# Side-chain changes in a nanobody directed at PilP

The target was the type IV pilus assembly protein PilP from Rhodobacterales.

Target sequence: MAESQTPKNVADTATIRAEIDLRRLSLLGVMGTEENPSALLRLPSGETAKVEPGTQVGRQVVAAIDDRGLALADHTGRTTWIQMPETRRGS

Starting nanobody, numbered sequentially along the chain: QVQLQESGGGLVQAGGSLTLSCAVSGLTFRLPAIGWFRQAPGKEREFVAAILWRGSTTYYTDSVKGRFTISRDNAKNTVFLQMNSLKPEDTAVYYCAAHLLSGDFNIGDPSAVDYWGQGTQVTVSS

Backbone model:
């Protein structure tokens, strides 16, 4: 975070969102069909975003979504798995 | 439950072009990515190109960038590798490869591939 540069419209979402902390991303739900899945994420900012395969999240792209979670891919092809939180082991 | 079937390999002169196809069957809409690796005699399998199954994001190894183009036709469940300006060093067996959703992995890492095709030979003569 640029601690010296607060409330500036120049430091918009493009600059800050390029550095999203994936460890603070939460997967709230998965929805849609197997052919057209989507997911609801809670961003580190506290905002909620609906995503689908191909959606850009920070410097990552949603590569795939299933009922267990989603995969984010970076520009080098490395993926990070975001797991759906367990709901009392309901399945 | 994913099957990959390559086609389009063959013998071509240096400077020529060739299009490889990979027909994908099974639960293709759930794959994060699908792509191509190649293996020359005596060498390890190396990454060539990959495409995310959804969206337009593609990845290429440096030695093919600008010469090869990966694309897909989701209606036909087929991935294509257009190879232009072929060189003798492109000679290899080309394998279609697919990853499942199974945690963290690197799209370009052959040890992370869940499904391989049988391979198709590409030979570029000088």
């Amino acid at each position: 975070m640029a601690e010296s540069q607060t409330p500036k419209n120049v430091a918009d979402t493009a600059t800050i969102r390029a550095e999203i902390d994936l460890r603070r991303l939460s997967l709230l739900g998965v929805m849609g069909t197997e052919e057209n899945p989507s997911a609801l994420l809670r961003l580190p900012s506290g905002e909620t975003a609906k995503v689908e395969p191909g959606t850009q999240v920070g410097r990552q792209v949603v590569a795939a979504i299933d009922d267990r979670g989603l995969a984010l891919a970076d520009h080098t092809g490395r993926t990070t798995w975001i797991q759906m939180p367990e709901t009392r082991r309901g399945s | 439950q994913v099957q990959l079937q390559e086609s389009g390999g063959g013998l071509v002169q240096a400077g020529g072009s060739l299009t490889l196809s990979c027909a994908v069957s099974g639960l293709t809409f759930r794959l994060p990515a699908i792509g191509w690796f190649r293996q020359a005699p005596g060498k390890e399998r190396e990454f060539v190109a990959a495409i995310l199954w959804r969206g337009s994001t593609t990845y290429y190894t440096d030695s093919v960038k600008g010469r090869f183009t990966i694309s897909r036709d989701n209606a036909k469940n087929t991935v294509f590798l257009q190879m232009n300006s072929l060189k003798p060093e492109d000679t290899a067996v080309y394998y279609c490869a697919a990853h499942l959703l199974s945690g963290d992995f690197n799209i370009g890492d052959p040890s992370a591939v869940d499904y391989w095709g049988q391979g198709t030979q590409v030979t570029v003569s000088s």

All structures and binding effects described here were computed, and none was measured.

## 1. Histidine in place of Tyr59

The binder's Tyr59, in CDR2, hydrogen-bonded to the backbone of the target's Asp74 and lay against His75, Thr76 and Gly77. With histidine there, predicted binding fell steeply, and the starting design was kept. The variant could not be placed reliably on the target. Histidine is shorter and more polar, so it probably could not both cover this turn and reach its backbone.

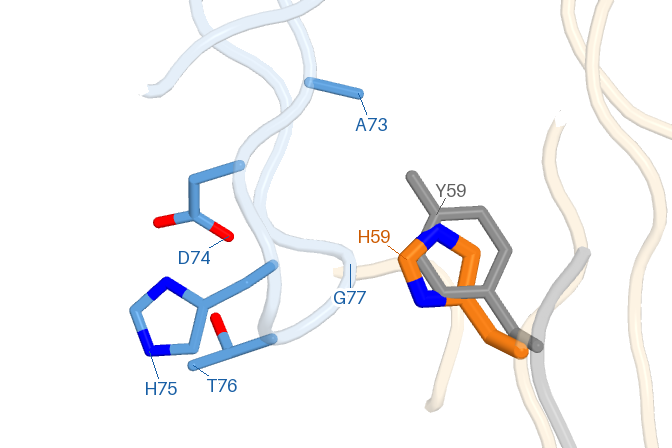
Histidine (new, orange) in place of Tyr59 (old, gray), with target residues Ala73 to Gly77 in blue. Throughout, dashed lines are the polar contacts of just the one model drawn; the text follows the consensus of the predictions, so the two can differ.

## 2. Isoleucine in place of Leu31, glycine in place of Asp104

The binder's Leu31, in CDR1, grazed the target's Ala64, while Asp104, in CDR3, hydrogen-bonded to the backbone of the target's Trp81. In the prediction, this pair left the binder on par with the starting design, which was retained. Ile31 found no lasting contact, Gly104 only brushed the target's Thr79 and Trp81, and the binder's Ile107 left Thr79. The aspartate's hydrogen bond appeared dispensable, at least in this combination.

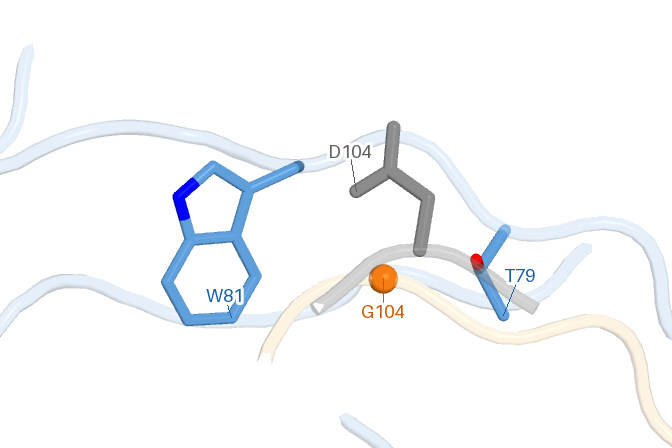
Glycine in place of Asp104 near the target's Thr79 and Trp81, with the old binder overlaid on the new pose.

## 3. Tyrosine in place of Arg54, glutamate in place of Gly103

The binder's Arg54, in CDR2, touched the target's Pro53 and hydrogen-bonded to the backbone of Glu35; Gly103, in CDR3, skimmed the target's Thr79 and Trp81. With both mutations, the modelled association deteriorated, and neither was kept. Tyr54 preserved the proline contact without the hydrogen bond, Glu103 gained nothing, and the binder's Ile107 again left Thr79. The lost bond or the unpartnered carboxylate could have been responsible.

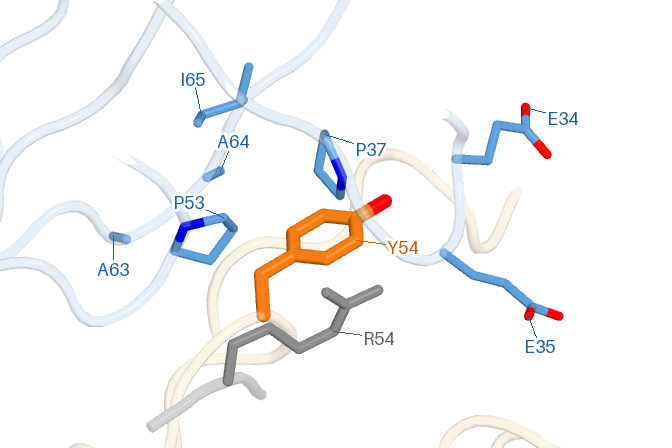
Tyrosine in place of Arg54, with target residues including Glu34, Glu35 and Pro53.

## 4. Isoleucine in place of Leu52

The binder's Leu52, in CDR2, rested against Val61 and Ala63 on a target strand. The isoleucine variant was predicted to bind less tightly than the starting design and was dropped. It kept Ala63 but lost Val61. The two side chains are equal in size, so branching nearer the backbone probably suited this nonpolar patch less well.

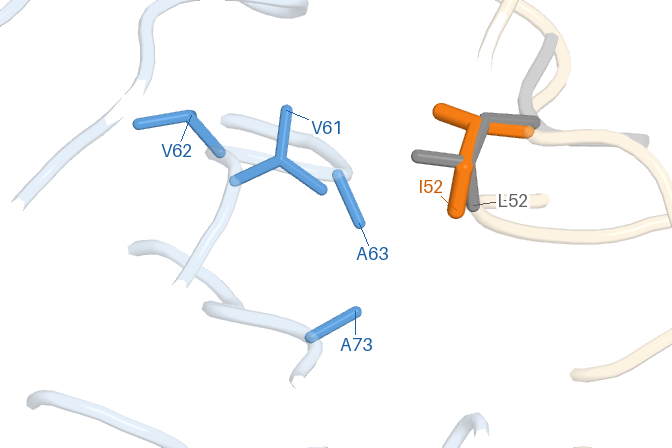
Isoleucine in place of Leu52, with the target's Val61, Val62, Ala63 and Ala73.

## 5. Arginine in place of Asn106

The binder's Asn106, in CDR3, made only glancing contact with the target's Thr76, Gly77 and Arg78. Arginine moved predicted binding upward, and this variant became the best design so far. The new side chain lay near the target's Arg78, a pairing of like charges that did not explain the gain. Later models showed it hydrogen-bonding to the target's Thr76, so its reach may have mattered more than its charge.

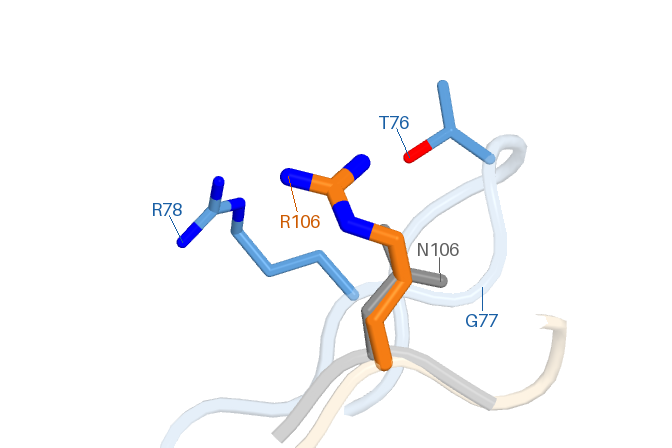
Arginine in place of Asn106, beside the target's Thr76, Gly77 and Arg78.

## 6. Phenylalanine in place of Leu52

In the Arg106 design, the binder's Leu52 sat against the target's Ala63. Phenylalanine made the binder inferior in the prediction, so leucine stayed. The ring reached the target's Ala63, Ala73 and Thr79, and the binder's Asp104 met Thr80. However, the binder's Phe29 lost Glu34 and Glu35, and its Leu101 lost Ala64. The extra bulk seemed to buy local contact at the expense of the fit elsewhere.

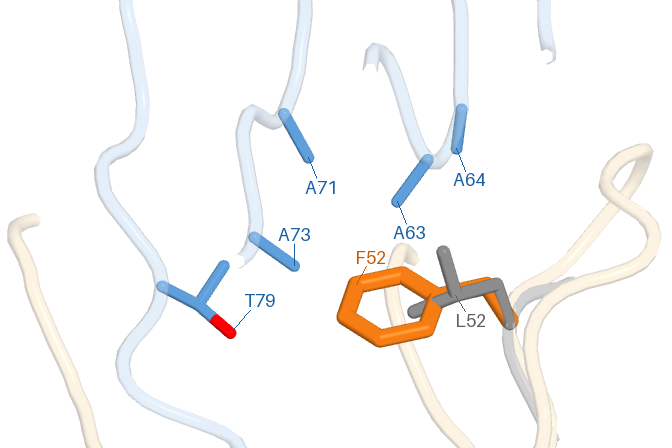
Phenylalanine in place of Leu52 near the target's Ala63, Ala73 and Thr79, with the old binder overlaid on the new pose.

## 7. Leucine in place of Phe29, serine in place of Thr57

The binder's Phe29, in CDR1, leaned on the target's loop residues Glu34 and Glu35, and Thr57, in CDR2, grazed the target's Val61. The computed association weakened with this pair, which was set aside. Ser57 grazed Val61 as before, but Leu29 held no stable contact. Its shorter reach was the likelier cause, although the mutations were not tested apart.

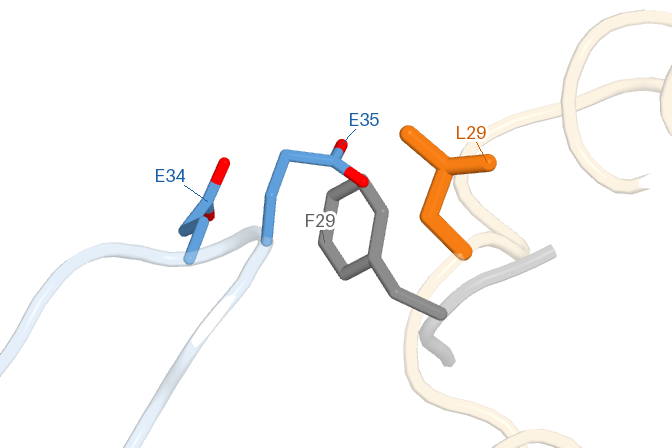
Leucine in place of Phe29, with the target's Glu34 and Glu35.

## 8. Asparagine in place of Asp104, glutamine in place of Arg106

The binder's Asp104 bonded to the backbone of the target's Trp81, and Arg106 lay near the target's Arg78. This variant was expected to bind about as tightly as the best design so far, and did not replace it. Asn104 kept the hydrogen bond, and Gln106 made one to the backbone of the target's Thr76. Elsewhere, the binder's Phe29 lost Glu35, and its Arg30 gave up a salt bridge with Glu34 and approached the target's Arg68. Neutral polar groups apparently served at both mutated positions, at least together.

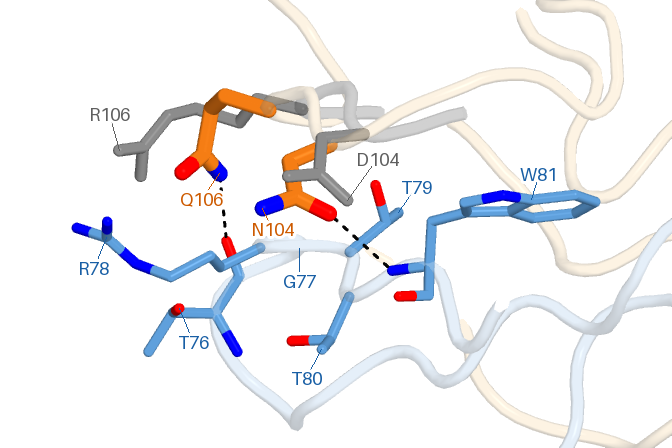
Glutamine in place of Arg106 and asparagine in place of Asp104, along target residues Thr76 to Trp81.

## 9. Histidine in place of Tyr59, in the Arg106 design

The binder's Tyr59 still covered the target's His75 to Gly77 and bonded to the backbone of Asp74. Histidine sent predicted binding sharply downward and was rejected. Once more no dependable pose emerged, suggesting that Arg106 could not make up for the tyrosine.

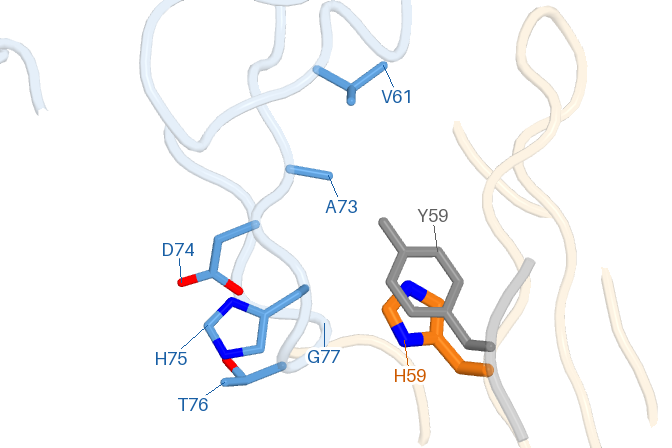
Histidine in place of Tyr59, with the target's Val61 and Ala73 to Gly77.

## 10. Threonine in place of Asp104

The binder's Asp104 was hydrogen-bonded to the backbone of the target's Trp81. Threonine left the binder computationally inferior to the best design so far, and aspartate remained. Thr104 lost the bond and merely brushed the target's Thr79. Because glycine had also lost it without evident cost in variant 2, threonine's branched shape may have been the problem, perhaps by straining the loop.

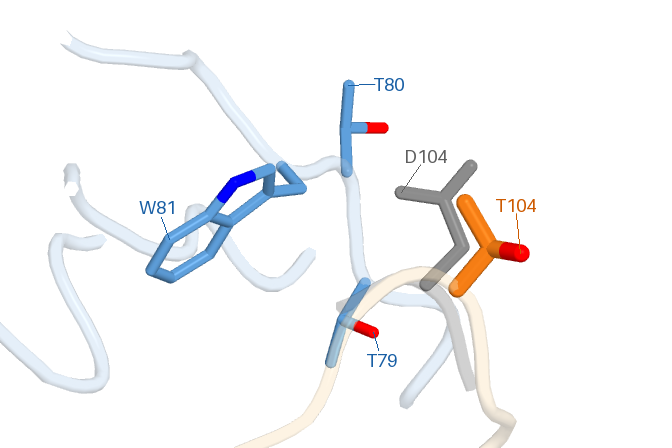
Threonine in place of Asp104, with the target's Thr79, Thr80 and Trp81.

## 11. Phenylalanine in place of Ile107

The binder's Ile107, in CDR3, formed a main-chain hydrogen bond with the target's Gly77 and nestled against Gly77 and Thr79. With phenylalanine, the modelled association worsened, and the mutation was discarded. All those contacts persisted, so they did not account for the decline.

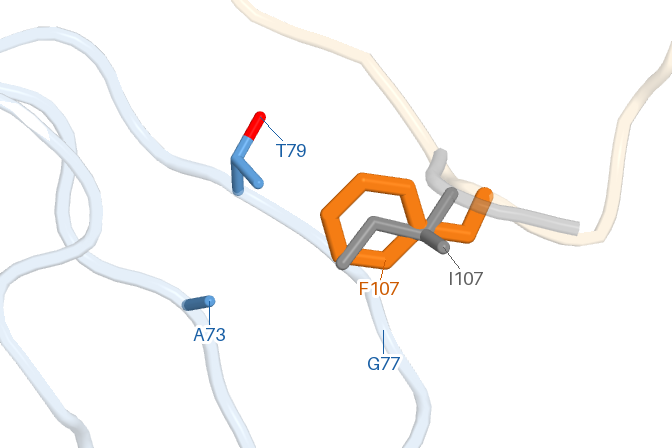
Phenylalanine in place of Ile107, with the target's Ala73, Gly77 and Thr79.

## 12. Leucine in place of Pro32

The binder's Pro32, in CDR1, touched the target's Ala63 and Ala64. The leucine variant was predicted to bind more tightly and became the best design so far, carrying Arg106 with it. Leu32 met the same alanines, while the binder's Arg54 gained a hydrogen bond to the backbone of Glu34 and its Phe29 lost Glu35. Alanines leave room above a strand, and leucine plausibly filled it better than proline.

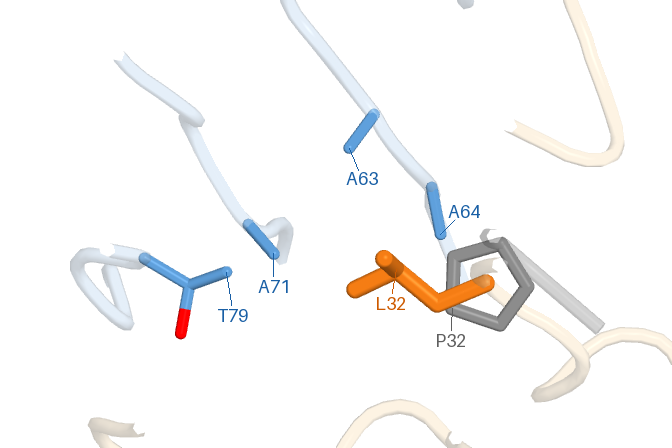
Leucine in place of Pro32, with the target's Ala63, Ala64, Ala71 and Thr79.

## 13. Serine in place of Leu31

The binder's Leu31 had only marginal contact with the target's Ala64. Serine left predicted binding essentially unchanged and was not adopted. Ser31 made no persistent contact, though the neighboring Leu32 now reached the target's Thr79. As in variant 2, position 31 seemed to contribute little.

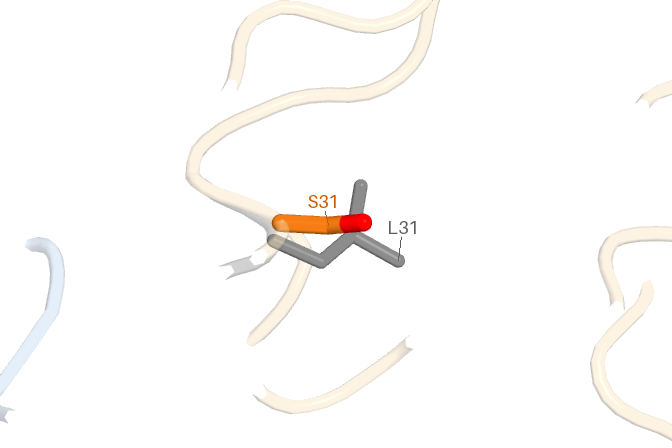
Serine in place of Leu31, with no target residue near enough to be drawn.

## 14. Aspartate in place of Arg106, asparagine in place of Ile107

The binder's Arg106 hydrogen-bonded to the side chain and backbone of the target's Thr76, close to Arg78; Ile107 held the target's Gly77 and Thr79. The pair made the binder far inferior in the prediction and was abandoned. Asp106 formed a salt bridge with Arg78, but the pose shifted, and Asn107 bonded to the backbone of Thr76 instead of Gly77. The binder's Phe105 gained Gly77, while its Leu101 lost Ala64 and its Asp104 lost the Trp81 bond. The new charge pair apparently could not offset a displaced CDR3, whichever mutation had moved it.

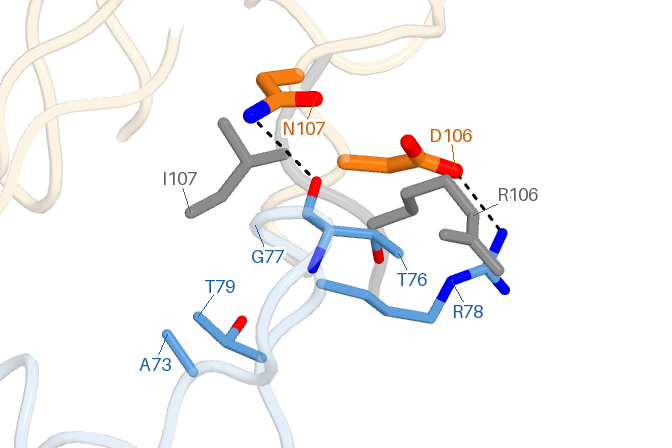
Asparagine in place of Ile107 and aspartate in place of Arg106, with the target's Ala73 and Thr76 to Thr79.

## 15. Arginine in place of Phe29, phenylalanine in place of Gly103

The binder's Phe29 rested on the target's Glu34, and Gly103 skimmed the target's Thr79 and Trp81. With both mutations, the computed association improved, giving a new best design so far. Arg29 formed salt bridges with the target's Glu34 and Asp67, added a hydrogen bond with Glu34 involving the backbone, and lay along Pro37 and Asp66. Phe103 settled against Trp81. The binder's Leu101 also reached Ile65, while its Arg54 lost the Glu34 bond. A cation among acidic loops and a ring beside tryptophan both made chemical sense, but their contributions could not be separated.

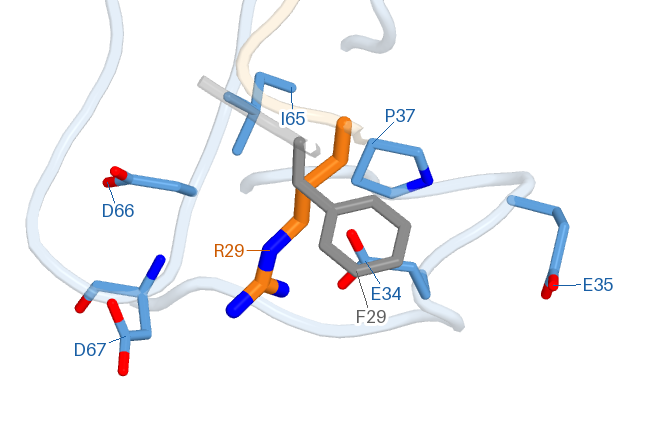
Arginine in place of Phe29, with target residues including Glu34, Pro37, Asp66 and Asp67.

## 16. Tryptophan in place of Phe105

The binder's Phe105, in CDR3, lay against the target's Thr79 and was tied to it by backbone hydrogen bonds. The tryptophan variant was predicted to bind much less tightly and was not kept. The bonds survived, but the close side-chain fit did not. In CDR1, Arg29 lost Pro37 and its backbone bond with Glu34, and Arg30 no longer rested on Asp66. The larger ring probably disturbed the seating of the whole binder.

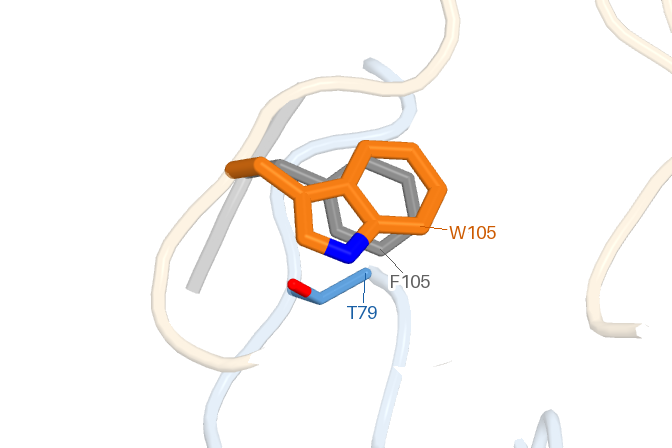
Tryptophan in place of Phe105, beside the target's Thr79.

## 17. Valine in place of Thr28

The binder's Thr28, in CDR1, only brushed the target's Glu34. Valine moved predicted binding downward, so threonine stayed. Val28 made no lasting contact, and the adjacent Arg29 lost its backbone bond with Glu34 and its fit against Pro37 and Asp66, although the binder's Arg54 regained its Glu34 bond. Since valine resembles threonine in shape, the hydroxyl may have helped to position the loop.

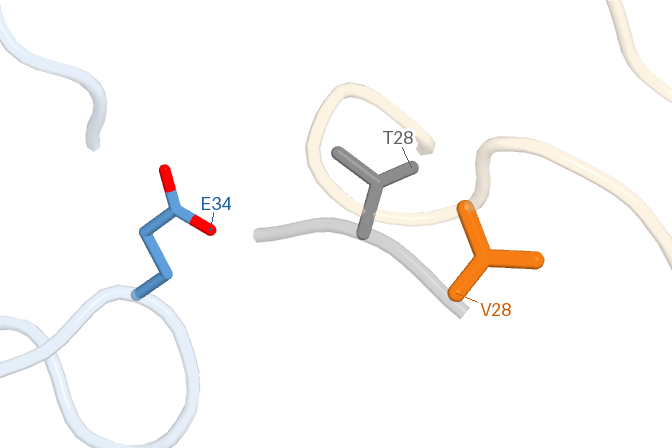
Valine in place of Thr28, near the target's Glu34.

## 18. Phenylalanine in place of Leu32

The binder's Leu32 covered the target's Ala63 and Ala64. In the prediction, phenylalanine made the binder far inferior to the best design so far, and leucine was retained. No trustworthy pose was found. The space that had accepted leucine was presumably too small for a rigid ring.

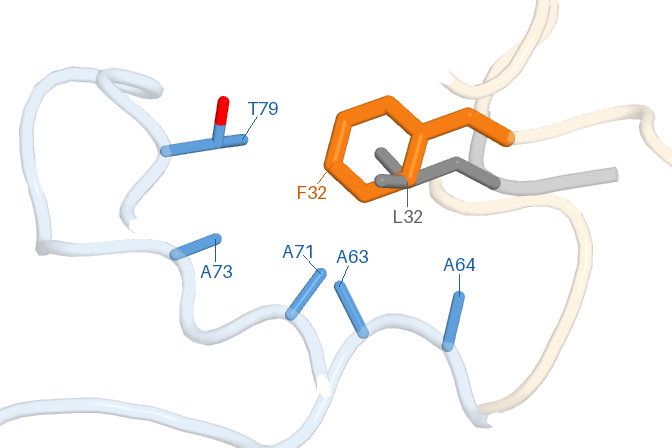
Phenylalanine in place of Leu32, with target residues including Ala63, Ala64 and Ala71.

## 19. Asparagine in place of Tyr59, glutamate in place of Ile107

The binder's Tyr59 spanned the target's Asp74 to Gly77, and Ile107 adjoined it at the target's Gly77 and Thr79. With these mutations, the modelled association deteriorated severely, and both were rejected. The binding arrangement became uncertain. Losing tyrosine might have sufficed, given the histidine variants, but a carboxylate at a nonpolar contact could also have contributed.

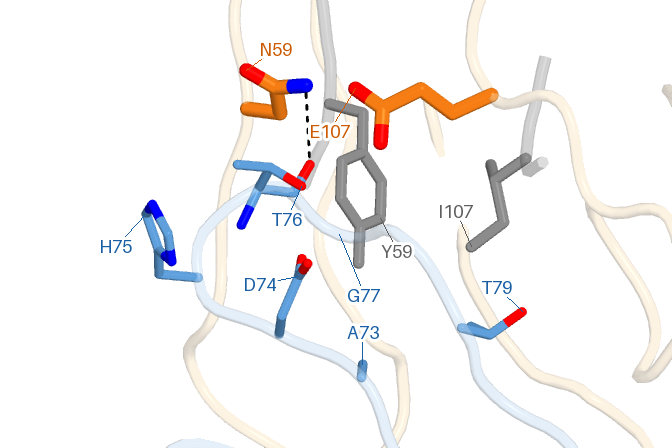
Asparagine in place of Tyr59 and glutamate in place of Ile107, with the target's Ala73 to Gly77 and Thr79.

## What the predictions favored

The best design overall was variant 15, carrying Arg29, Leu32, Phe103 and Arg106. Its interface was modelled with confidence, and its predicted binding was far better than that of the starting nanobody.

Final sequence: QVQLQESGGGLVQAGGSLTLSCAVSGLTRRLLAIGWFRQAPGKEREFVAAILWRGSTTYYTDSVKGRFTISRDNAKNTVFLQMNSLKPEDTAVYYCAAHLLSFDFRIGDPSAVDYWGQGTQVTVSS

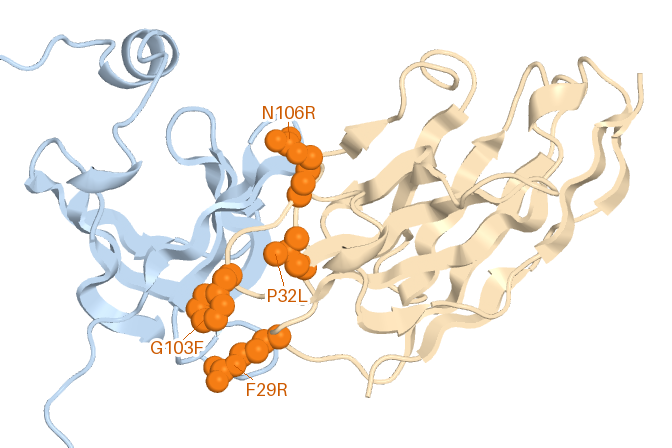
The final complex, with the target in pale blue, the binder in pale orange and the side chains that differ from the start as orange spheres.

The predictions favored a binder whose Tyr59 covered the target's Asp74 to Gly77 turn and whose CDR3 ran along Gly77 to Trp81, held by the backbones and nonpolar side chains of Phe105 and Ile107. Over the target's small nonpolar residues from Val61 to Ala73, leucine was preferred at binder positions 32 and 52, alongside Leu101, which was never varied.

Around this core, the best model set the binder's Arg29 and Arg30 against the target's acidic Glu34, Asp66 and Asp67, and its Phe103 against Trp81, though Arg29 and Phe103 were only assessed together. Binder position 106 suited a long hydrogen-bond donor able to reach the target's Thr76, and position 31 was tolerant.

The changes to avoid in the binder, according to the predictions, were replacing Tyr59, putting bulkier aromatic side chains at 32, 52, 105 or 107, and introducing branching next to the backbone at 52 or 104. Removing the hydroxyl of Thr28 was also disfavored, as were both combinations that made position 107 polar.